Scientist: How can an antibody cover a hydrophobic patch while satisfying the charged and polar groups around it? The target is a bacterial RelE/StbE family addiction module toxin.

Its sequence is MKPNRKQINYSIEFLSSAAKEFRKLSLEVKHSLVDPINSLGINPYSHKSKKLANSDLYRIRVGDYRVVYYTNDKDKIVVITKIGHRKEVYK

The starting antibody Fv is VH: EVQLVQSGAEVKKPGESLKISCKASGYTLSSSWIGWVRQMPGKGLEWMGIIDLDDSETRYSPSFQGQVTISADKSISTAYLQWSSLKASDTAMYYCAREALFNEGLGYWGQGTLVTVSS VL: DIQMTQSPSSLSASVGDRVTITCQASQDIKYELNWYQQKPGKAPKLLIYDAKFLQTGVPSRFSGSGSGTDFTLTISSLQPEDIATYYCQQVYDKNGRTFGQGTKVEIK

Predicted structure:
């Protein structure tokens, strides 16, 4: 029997402000973000993730958009804190 | 993962009041729109209304406006559906459901609360 | 209110059959239509959102199409576990997110 390395499965949630940001995006942009965000539930620490300096935040890139999040490894949750265009997401 | 746990089944008489609950457990950090859906015995689904747990903004179907009260207690992540005076025609299964993360579909459903109103 | 009319009201089909269910809106709702599956004795489950996109975890044999007033749910190869009632729902009117009357699918 092949050893089964268990994937860490995180639930995904949005802060209220991030949910509002997501809902304002165009239909095409919203749909382009679904799979990348769901992939954070499989591995929030992939090579696509970058830890932001002086914080507990991470981000991934999807085209011109950035998704900023933090994790709670004890509760197995990814919390999306900000979604926006690269020129606006860090302001 | 989001779980919605509804209060238990109710057997009531016409004219009695009732308040049933829907508790969102797991995670409630995001704005959570909780909808209520009625299903009368052997019938289809009826959208009753929806509430944002975060700020209690509420929207009612015209068919249910004034017939029920939808409310929330953010501190315990709970939505409520309430009647001031039940009728036999209120006999139904009542579901609560949360909007999906990426769309306005009802993506997470409670187990349902059966309400029976009879003499 | 925006009325949603499903056809047929019920159908029987064999395992492996292609099943098509339609939903017609009384006015233009753009793409803002969802599909749900309700198995006997269970809560409904979201299948399709925004007319054509599969909700996470839904088998690829389900697909949705249409816009405007005419929408279709297709099951490419009916399975025994697909016995259910299927509902469309418009979410174009935020104060009246009406469901269709449902389509009951049974196995011959």
């Amino acid at each position: 029997m092949k050893p089964n390395r268990k994937q860490i499965n995180y639930s995904i949630e949005f802060l209220s402000s991030a949910a509002k940001e997501f809902r304002k995006l165009s239909l095409e942009v919203k749909h382009s973000l679904v799979d990348p965000i769901n992939s954070l539930g499989i591995n929030p620490y992939s090579h696509k993730s970058k830890k932001l300096a002086n914080s507990d935040l991470y981000r991934i890139r999807v085209g011109d958009y950035r998704v900023v999040y933090y994790t709670n490894d004890k509760d197995k949750i990814v919390v999306i804190t900000k979604i926006g265009h690269r020129k606006e997401v860090y302001k | 993962e989001v779980q919605l746990v509804q209060s238990g089944a109710e057997v009531k008489k016409p004219g009695e009041s009732l308040k049933i609950s829907c508790k969102a457990s797991g995670y409630t950090l995001s704005s959570s729109w909780i909808g209520w859906v009625r299903q009368m015995p052997g019938k289809g689904l009826e959208w009753m209304g929806i509430i944002d747990l975060d700020d209690s903004e509420t929207r009612y179907s015209p068919s249910f406006q004034g017939q029920v009260t939808i409310s929330a207690d953010k501190s315990i992540s709970t939505a409520y559906l309430q009647w001031s005076s039940l009728k036999a025609s209120d006999t139904a299964m009542y579901y609560c459901a949360r909007e999906a993360l990426f769309n306005e579909g009802l993506g997470y459903w409670g187990q349902g609360t059966l309400v029976t109103v009879s003499s | 209110d925006i009325q949603m009319t499903q056809s047929p009201s019920s159908l029987s089909a064999s395992v492996g059959d292609r099943v098509t269910i339609t939903c017609q809106a009384s006015q233009d709702i753009k793409y803002e239509l969802n599909w749900y599956q309700q198995k006997p004795g269970k809560a409904p489950k979201l299948l399709i959102y925004d007319a054509k996109f599969l909700q996470t975890g839904v088998p690829s044999r389900f697909s949705g199409s249409g816009s405007g007033t005419d929408f279709t749910l297709t099951i490419s190869s009916l399975q025994p576990e697909d016995i259910a009632t299927y509902y469309c729902q418009q979410v174009y009117d935020k104060n009246g997110r009406t469901f269709g009357q449902g389509t009951k699918v049974e196995i011959k």

Colleague: All structures and binding effects here are computed, not measured. H: and L: mark the binder's heavy and light chains, each numbered sequentially; target residues have no prefix. Initially, H:Leu101 and H:Phe102 in CDR-H3 cover the patch around Phe14, while H:Arg98 and H:Glu99 form salt bridges with Glu13 and Arg23.

Scientist: What does H:L29A/H:S30T do in CDR-H1?

Colleague: Predicted binding is reduced. H:Leu29 originally rests against Val79, which alanine may be too short to reach, but the mutant has no reliable pose to confirm this.

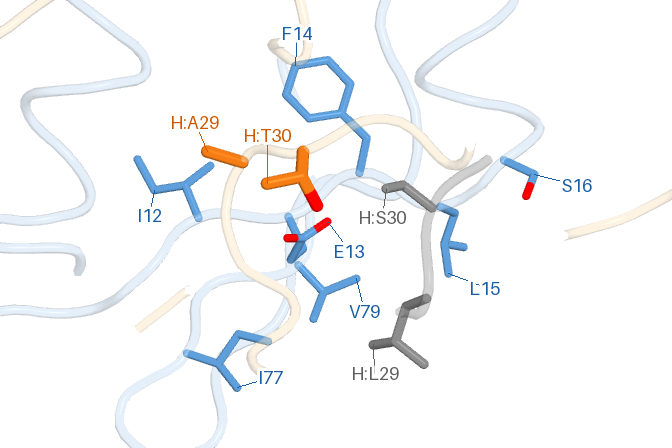
H:L29A/H:S30T overlaid on the earlier pose near Glu13 and Val79, with old side chains gray, new ones orange and target residues blue. These views use one predicted model apiece and draw its polar contacts as dashes; only those that persist from model to model count as bonds in the text.

Scientist: And H:F102W/H:E104L?

Colleague: It underperforms in silico. H:Phe102 normally nestles among Phe14, Phe22, Val34, Ile37 and Asn38, while H:Glu104 grazes Arg23. Tryptophan might crowd that pocket, and leucine removes a complementary charge, though the new placement is uncertain.

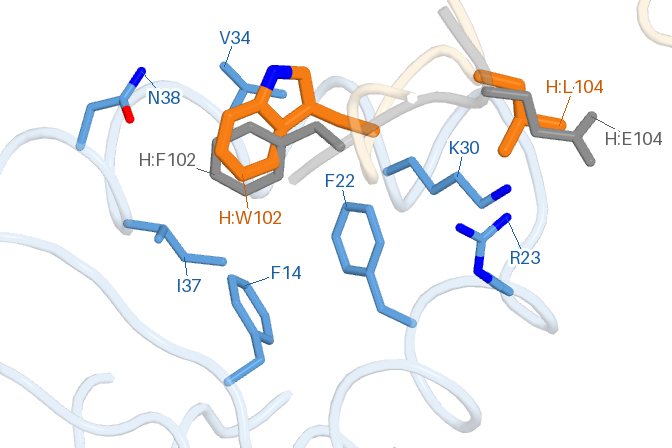
H:F102W/H:E104L with Phe14, Phe22 and Arg23.

Scientist: What about H:S31G/H:A100G?

Colleague: The calculation disfavors it. H:Ser31 lies against Ser16 beforehand, and H:Ala100 skims Arg23. Two glycines could loosen the loops, but no dependable pose emerges.

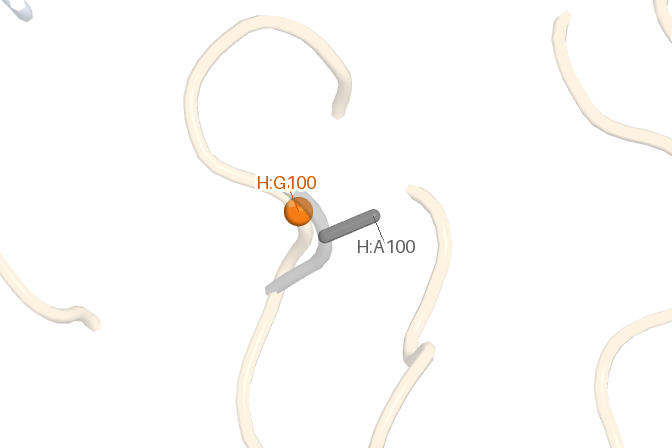
H:A100G overlaid on the earlier pose.

Scientist: And H:A100S/H:F102Y?

Colleague: Predicted binding improves, making this the template for subsequent mutants. H:Ser100 gains a backbone hydrogen bond to Arg23. H:Tyr102 preserves the ring's packing and adds a hydrogen bond to Asn38. Either replacement could be responsible.

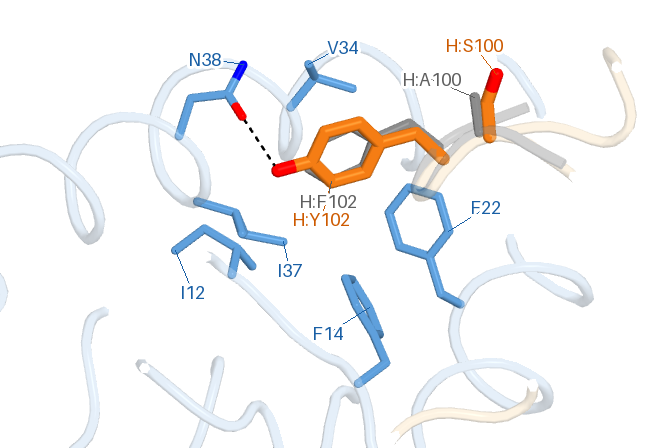
H:A100S/H:F102Y with Phe14, Phe22 and Asn38.

Scientist: How does H:T28R/H:S31G/H:Y102F compare?

Colleague: It underperforms greatly in silico. It removes the serine beside Ser16 and the hydroxyl near Asn38, and adds charge where H:Thr28 has no stable contact. Without a trustworthy pose, the cause stays open.

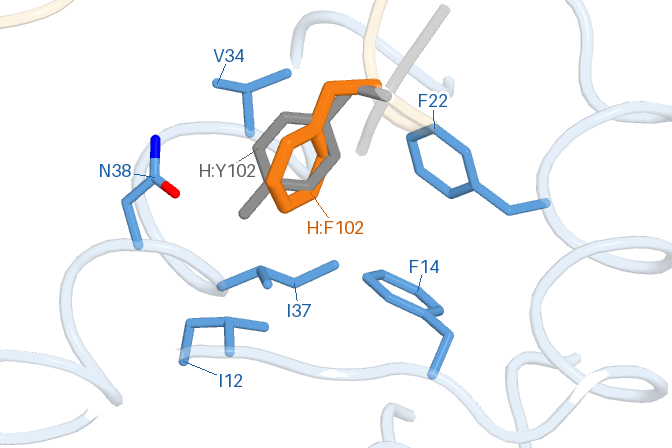
H:Y102F with Phe14, Ile37 and Asn38.

Scientist: And H:L29V/H:Y102G/L:Y31F?

Colleague: Predicted binding falls sharply. The original residues meet Val79, the pocket and Leu27, respectively; their replacements cannot be placed reliably. Losing the entire pocket-filling ring is plausibly the largest cost.

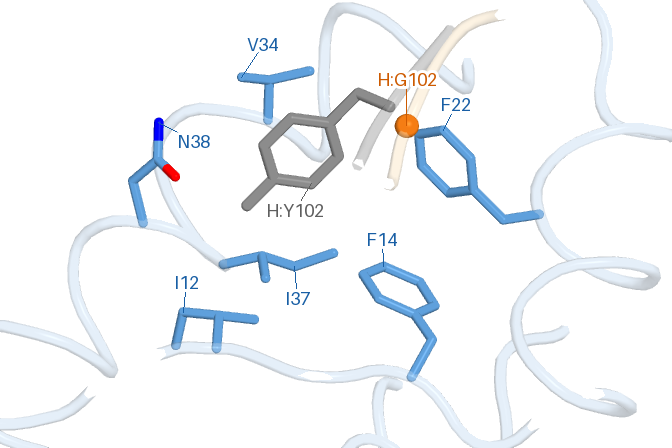
H:Y102G overlaid on the earlier pose beside Phe14 and Phe22.

Scientist: What happens with H:D52L/H:Y102F?

Colleague: It outperforms in silico and becomes the template. H:Phe102 keeps the packing without the Asn38 hydrogen bond. In CDR-H2, H:Leu52 brushes Ser16 and Lys20, where aspartate makes no lasting contact. Nearby, H:Trp33 now meets Arg23, H:Asp54 meets Ser16, and H:Asp55 forms a salt bridge with Lys20. Leucine may help these neighbors settle against the helix.

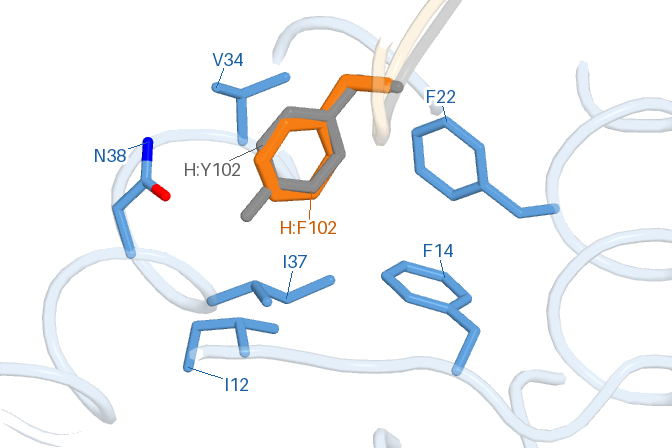
H:Y102F with Phe22, Val34 and Asn38.

Scientist: And H:S31G/H:L52Y?

Colleague: The calculation strongly disfavors it. H:Tyr52 hydrogen-bonds to Ser16 and leans on Lys20, but the hydrogen bonds from H:Ser31 to the Phe14 backbone vanish. The pose shifts, bringing H:Ser30 to that backbone, rearranging the pocket contacts and breaking the Glu13 salt bridge. The local gains apparently fail to compensate.

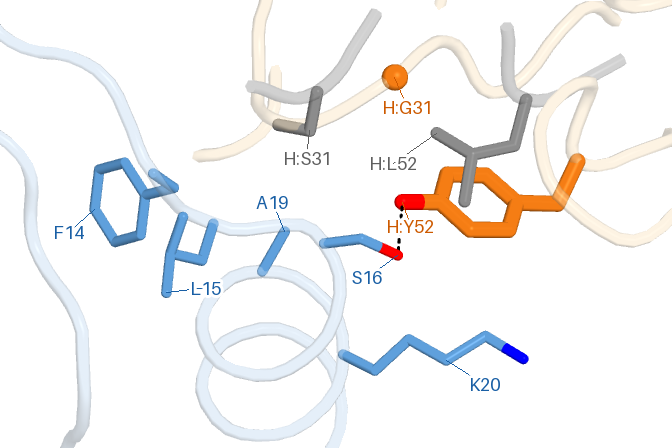
H:S31G/H:L52Y with Phe14, Ser16 and Lys20.

Scientist: What of H:Y27L/H:D54H?

Colleague: Predicted binding is greatly reduced. H:Leu27 grazes Glu13 just as tyrosine does, but H:His54 loses aspartate's hydrogen bond to Ser16. Both Lys20 salt bridges and the H:Trp33 contact with Arg23 also disappear, suggesting that these contacts depend on one another.

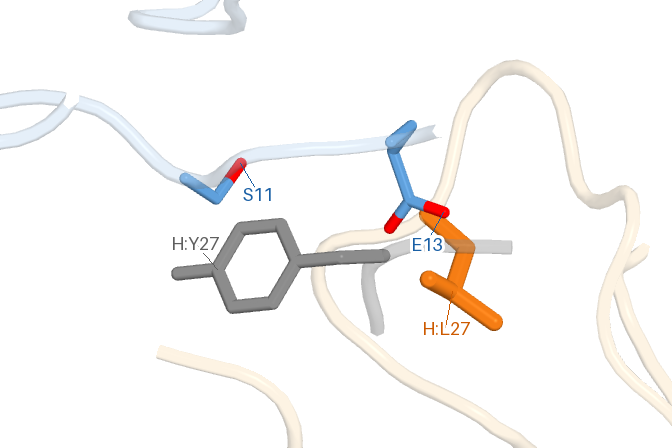
H:Y27L with Ser11 and Glu13.

Scientist: And H:E57D/L:V91S?

Colleague: It underperforms by a wide margin in silico. The shorter H:Asp57 loses glutamate's salt bridge to Lys20 here. Neither L:Val91 nor its replacement steadily touches the target, so any contribution there is probably indirect. The two effects cannot be separated.

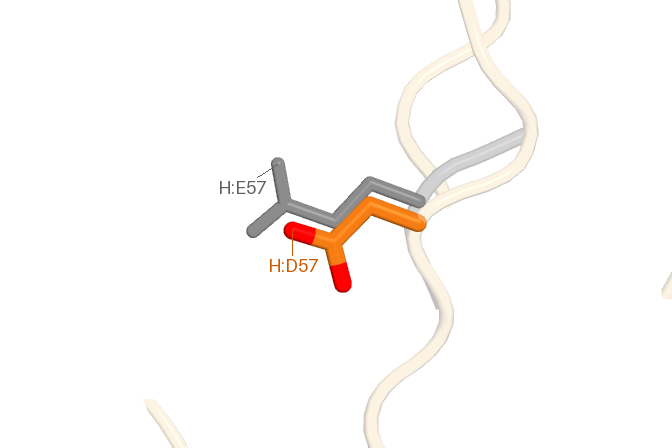
H:E57D, with the old binder overlaid on the new pose.

Scientist: How about H:S31G/H:S32Y/L:F53Y?

Colleague: The calculation favors it, and all three replacements enter the template. L:Tyr53 keeps a ring against His31 and adds a hydrogen bond to it. H:Gly31 gives up its bonds to Phe14, and H:Tyr32, like serine, has no stable contact. Backbone hydrogen bonds appear from H:Leu29 to Glu13 and from H:Ser100 to Arg23, although H:Arg98 and H:Glu104 lose salt bridges. No single replacement can take the credit.

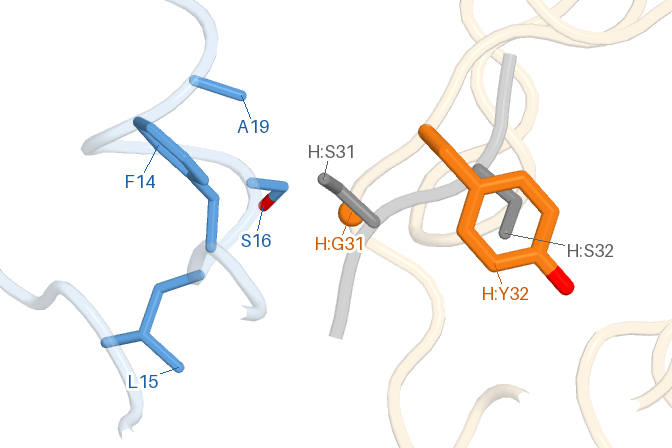
H:S31G/H:S32Y with Phe14, Ser16 and Ala19.

Scientist: And H:E57D/H:L101M?

Colleague: Predicted binding is essentially unchanged, so the template stays. This time aspartate does reach Lys20. Methionine covers Ile12 and Phe14 as leucine does, adding a backbone hydrogen bond to Arg23. Both replacements conserve the local chemistry.

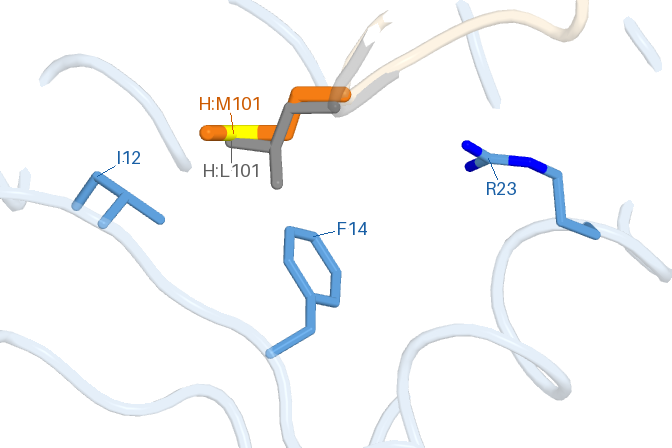
H:L101M with Ile12, Phe14 and Arg23.

Scientist: What does H:Y27R/H:D54N/H:F102M give?

Colleague: A large drop in predicted binding. H:Arg27 engages Glu13, Ile77 and the Asp75 backbone, and H:Asn54 retains the Ser16 hydrogen bond. However, H:Met102 loses contact with Asn38, and H:Trp33 with Ala19. A flexible chain may fill the pocket less well than a ring.

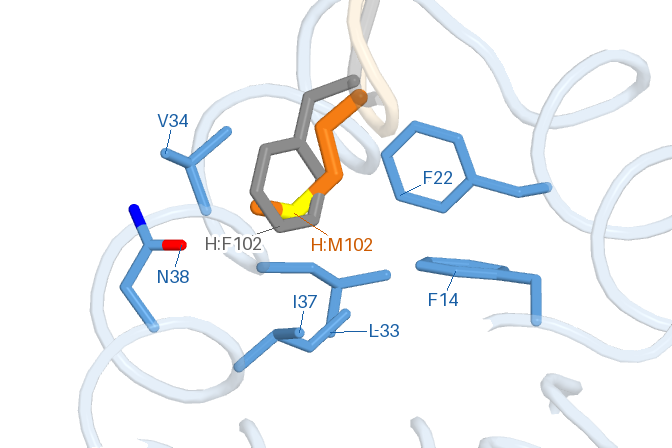
H:F102M with Phe14, Phe22 and Asn38.

Scientist: And H:Y27R/H:E57R/H:F102Q?

Colleague: It is heavily disfavored by the calculation. No credible pose results, but arginine could repel Lys20, glutamate's former partner, and polar glutamine seems ill suited to the hydrophobic pocket.

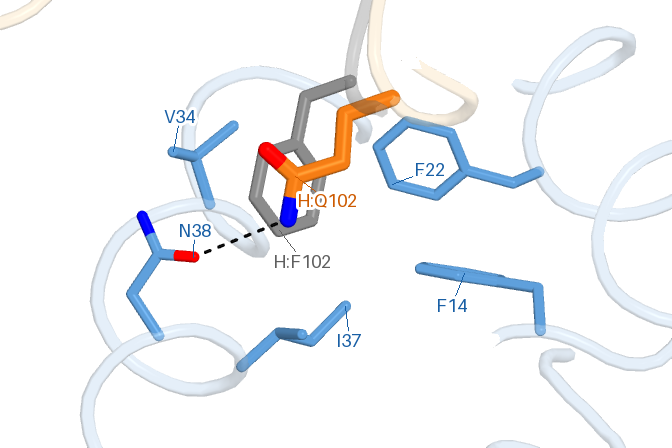
H:F102Q with Phe14, Val34 and Ile37.

Scientist: How does H:L29G/H:L101M fare?

Colleague: It underperforms in silico. H:Gly29 keeps the backbone bond to Glu13 but loses leucine's packing against Glu13 and Val79. Since H:Met101 holds its contacts and is tolerated in the earlier mutant, glycine is the likelier cause.

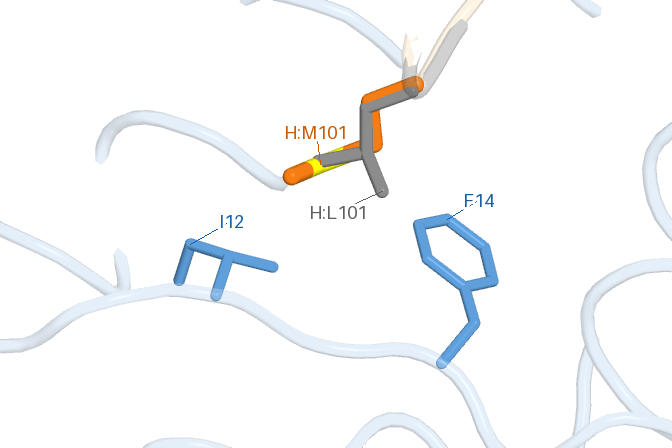
H:L101M with Ile12 and Phe14.

Scientist: And H:L52S/H:E57Q/L:Y49G?

Colleague: Predicted binding is much reduced. The replacements remove a leucine and a negative charge that both engage Lys20, plus a framework ring near His31. Any could matter, and the new geometry is unresolved.

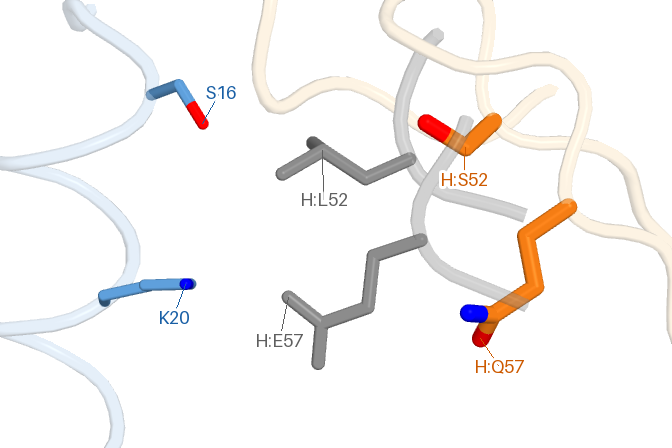
H:L52S/H:E57Q with Ser16 and Lys20.

Scientist: What about H:T28R/H:L29G?

Colleague: The calculation disfavors it. Both backbone bonds to Glu13 disappear, Val79 is released, and H:Arg28 only skims Asp75 and Ile77, whereas threonine sits against Ile77. H:Trp33 and H:Ser100 also lose contacts, so the disturbance seems to spread.

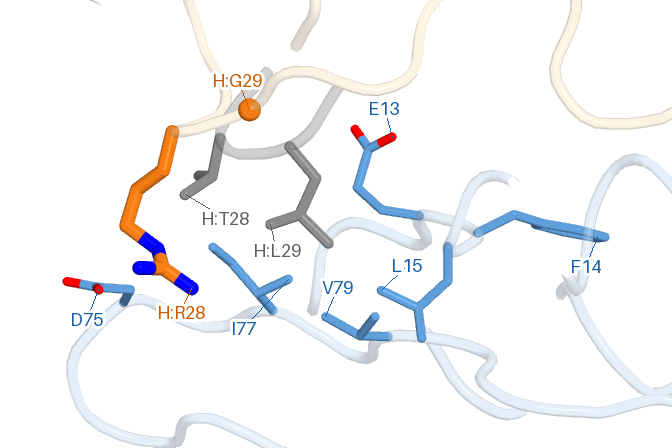
H:T28R/H:L29G with Glu13, Ile77 and Val79.

Scientist: And H:L29A/L:Y53T?

Colleague: It underperforms severely in silico. The smaller side chains probably surrender packing against Val79 and His31, though the pose is too uncertain to tell.

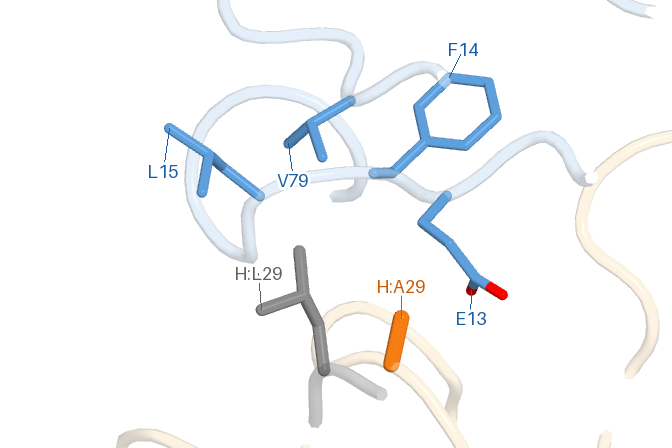
H:L29A with Glu13 and Val79.

Scientist: Which design leads overall?

Colleague: The template carrying H:S31G/H:S32Y/H:D52L/H:A100S/L:F53Y. It far outperforms the start in silico, with moderate confidence in its predicted interface.

Its sequence is VH: EVQLVQSGAEVKKPGESLKISCKASGYTLSGYWIGWVRQMPGKGLEWMGIILLDDSETRYSPSFQGQVTISADKSISTAYLQWSSLKASDTAMYYCARESLFNEGLGYWGQGTLVTVSS VL: DIQMTQSPSSLSASVGDRVTITCQASQDIKYELNWYQQKPGKAPKLLIYDAKYLQTGVPSRFSGSGSGTDFTLTISSLQPEDIATYYCQQVYDKNGRTFGQGTKVEIK

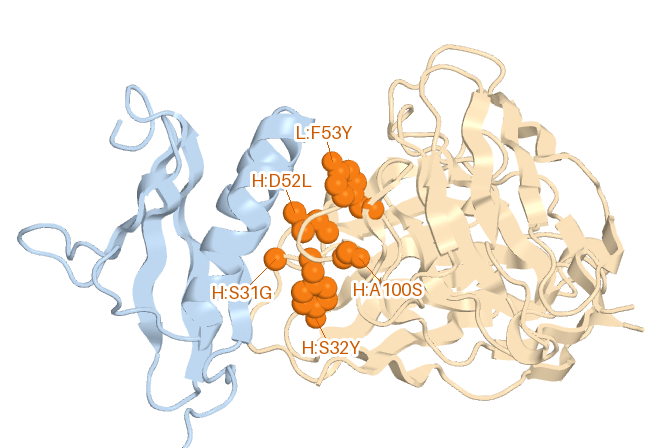
The whole final complex, with the target pale blue, the binder pale orange and side chains that differ from the start as orange spheres.

Scientist: So what does this target want from a binder?

Colleague: The predictions favor phenylalanine or tyrosine at H:102 in the hydrophobic pocket, leucine or methionine at H:101 beside it, and H:Leu29 against Val79, with backbone bonds to Glu13. Around that core, they favor H:Asp55, H:Glu57 and H:Glu99 pairing with Lys20 and Arg23, H:Trp33 and H:Leu52 lying along the same helix, and hydrogen bonds from H:Asp54 to Ser16 and L:Tyr53 to His31.

Because the replacements come in groups, individual preferences remain inferences. Still, the predictions argue against shrinking H:Leu29, removing the ring at H:102 or L:53, and neutralizing or reversing the negative charge facing Lys20.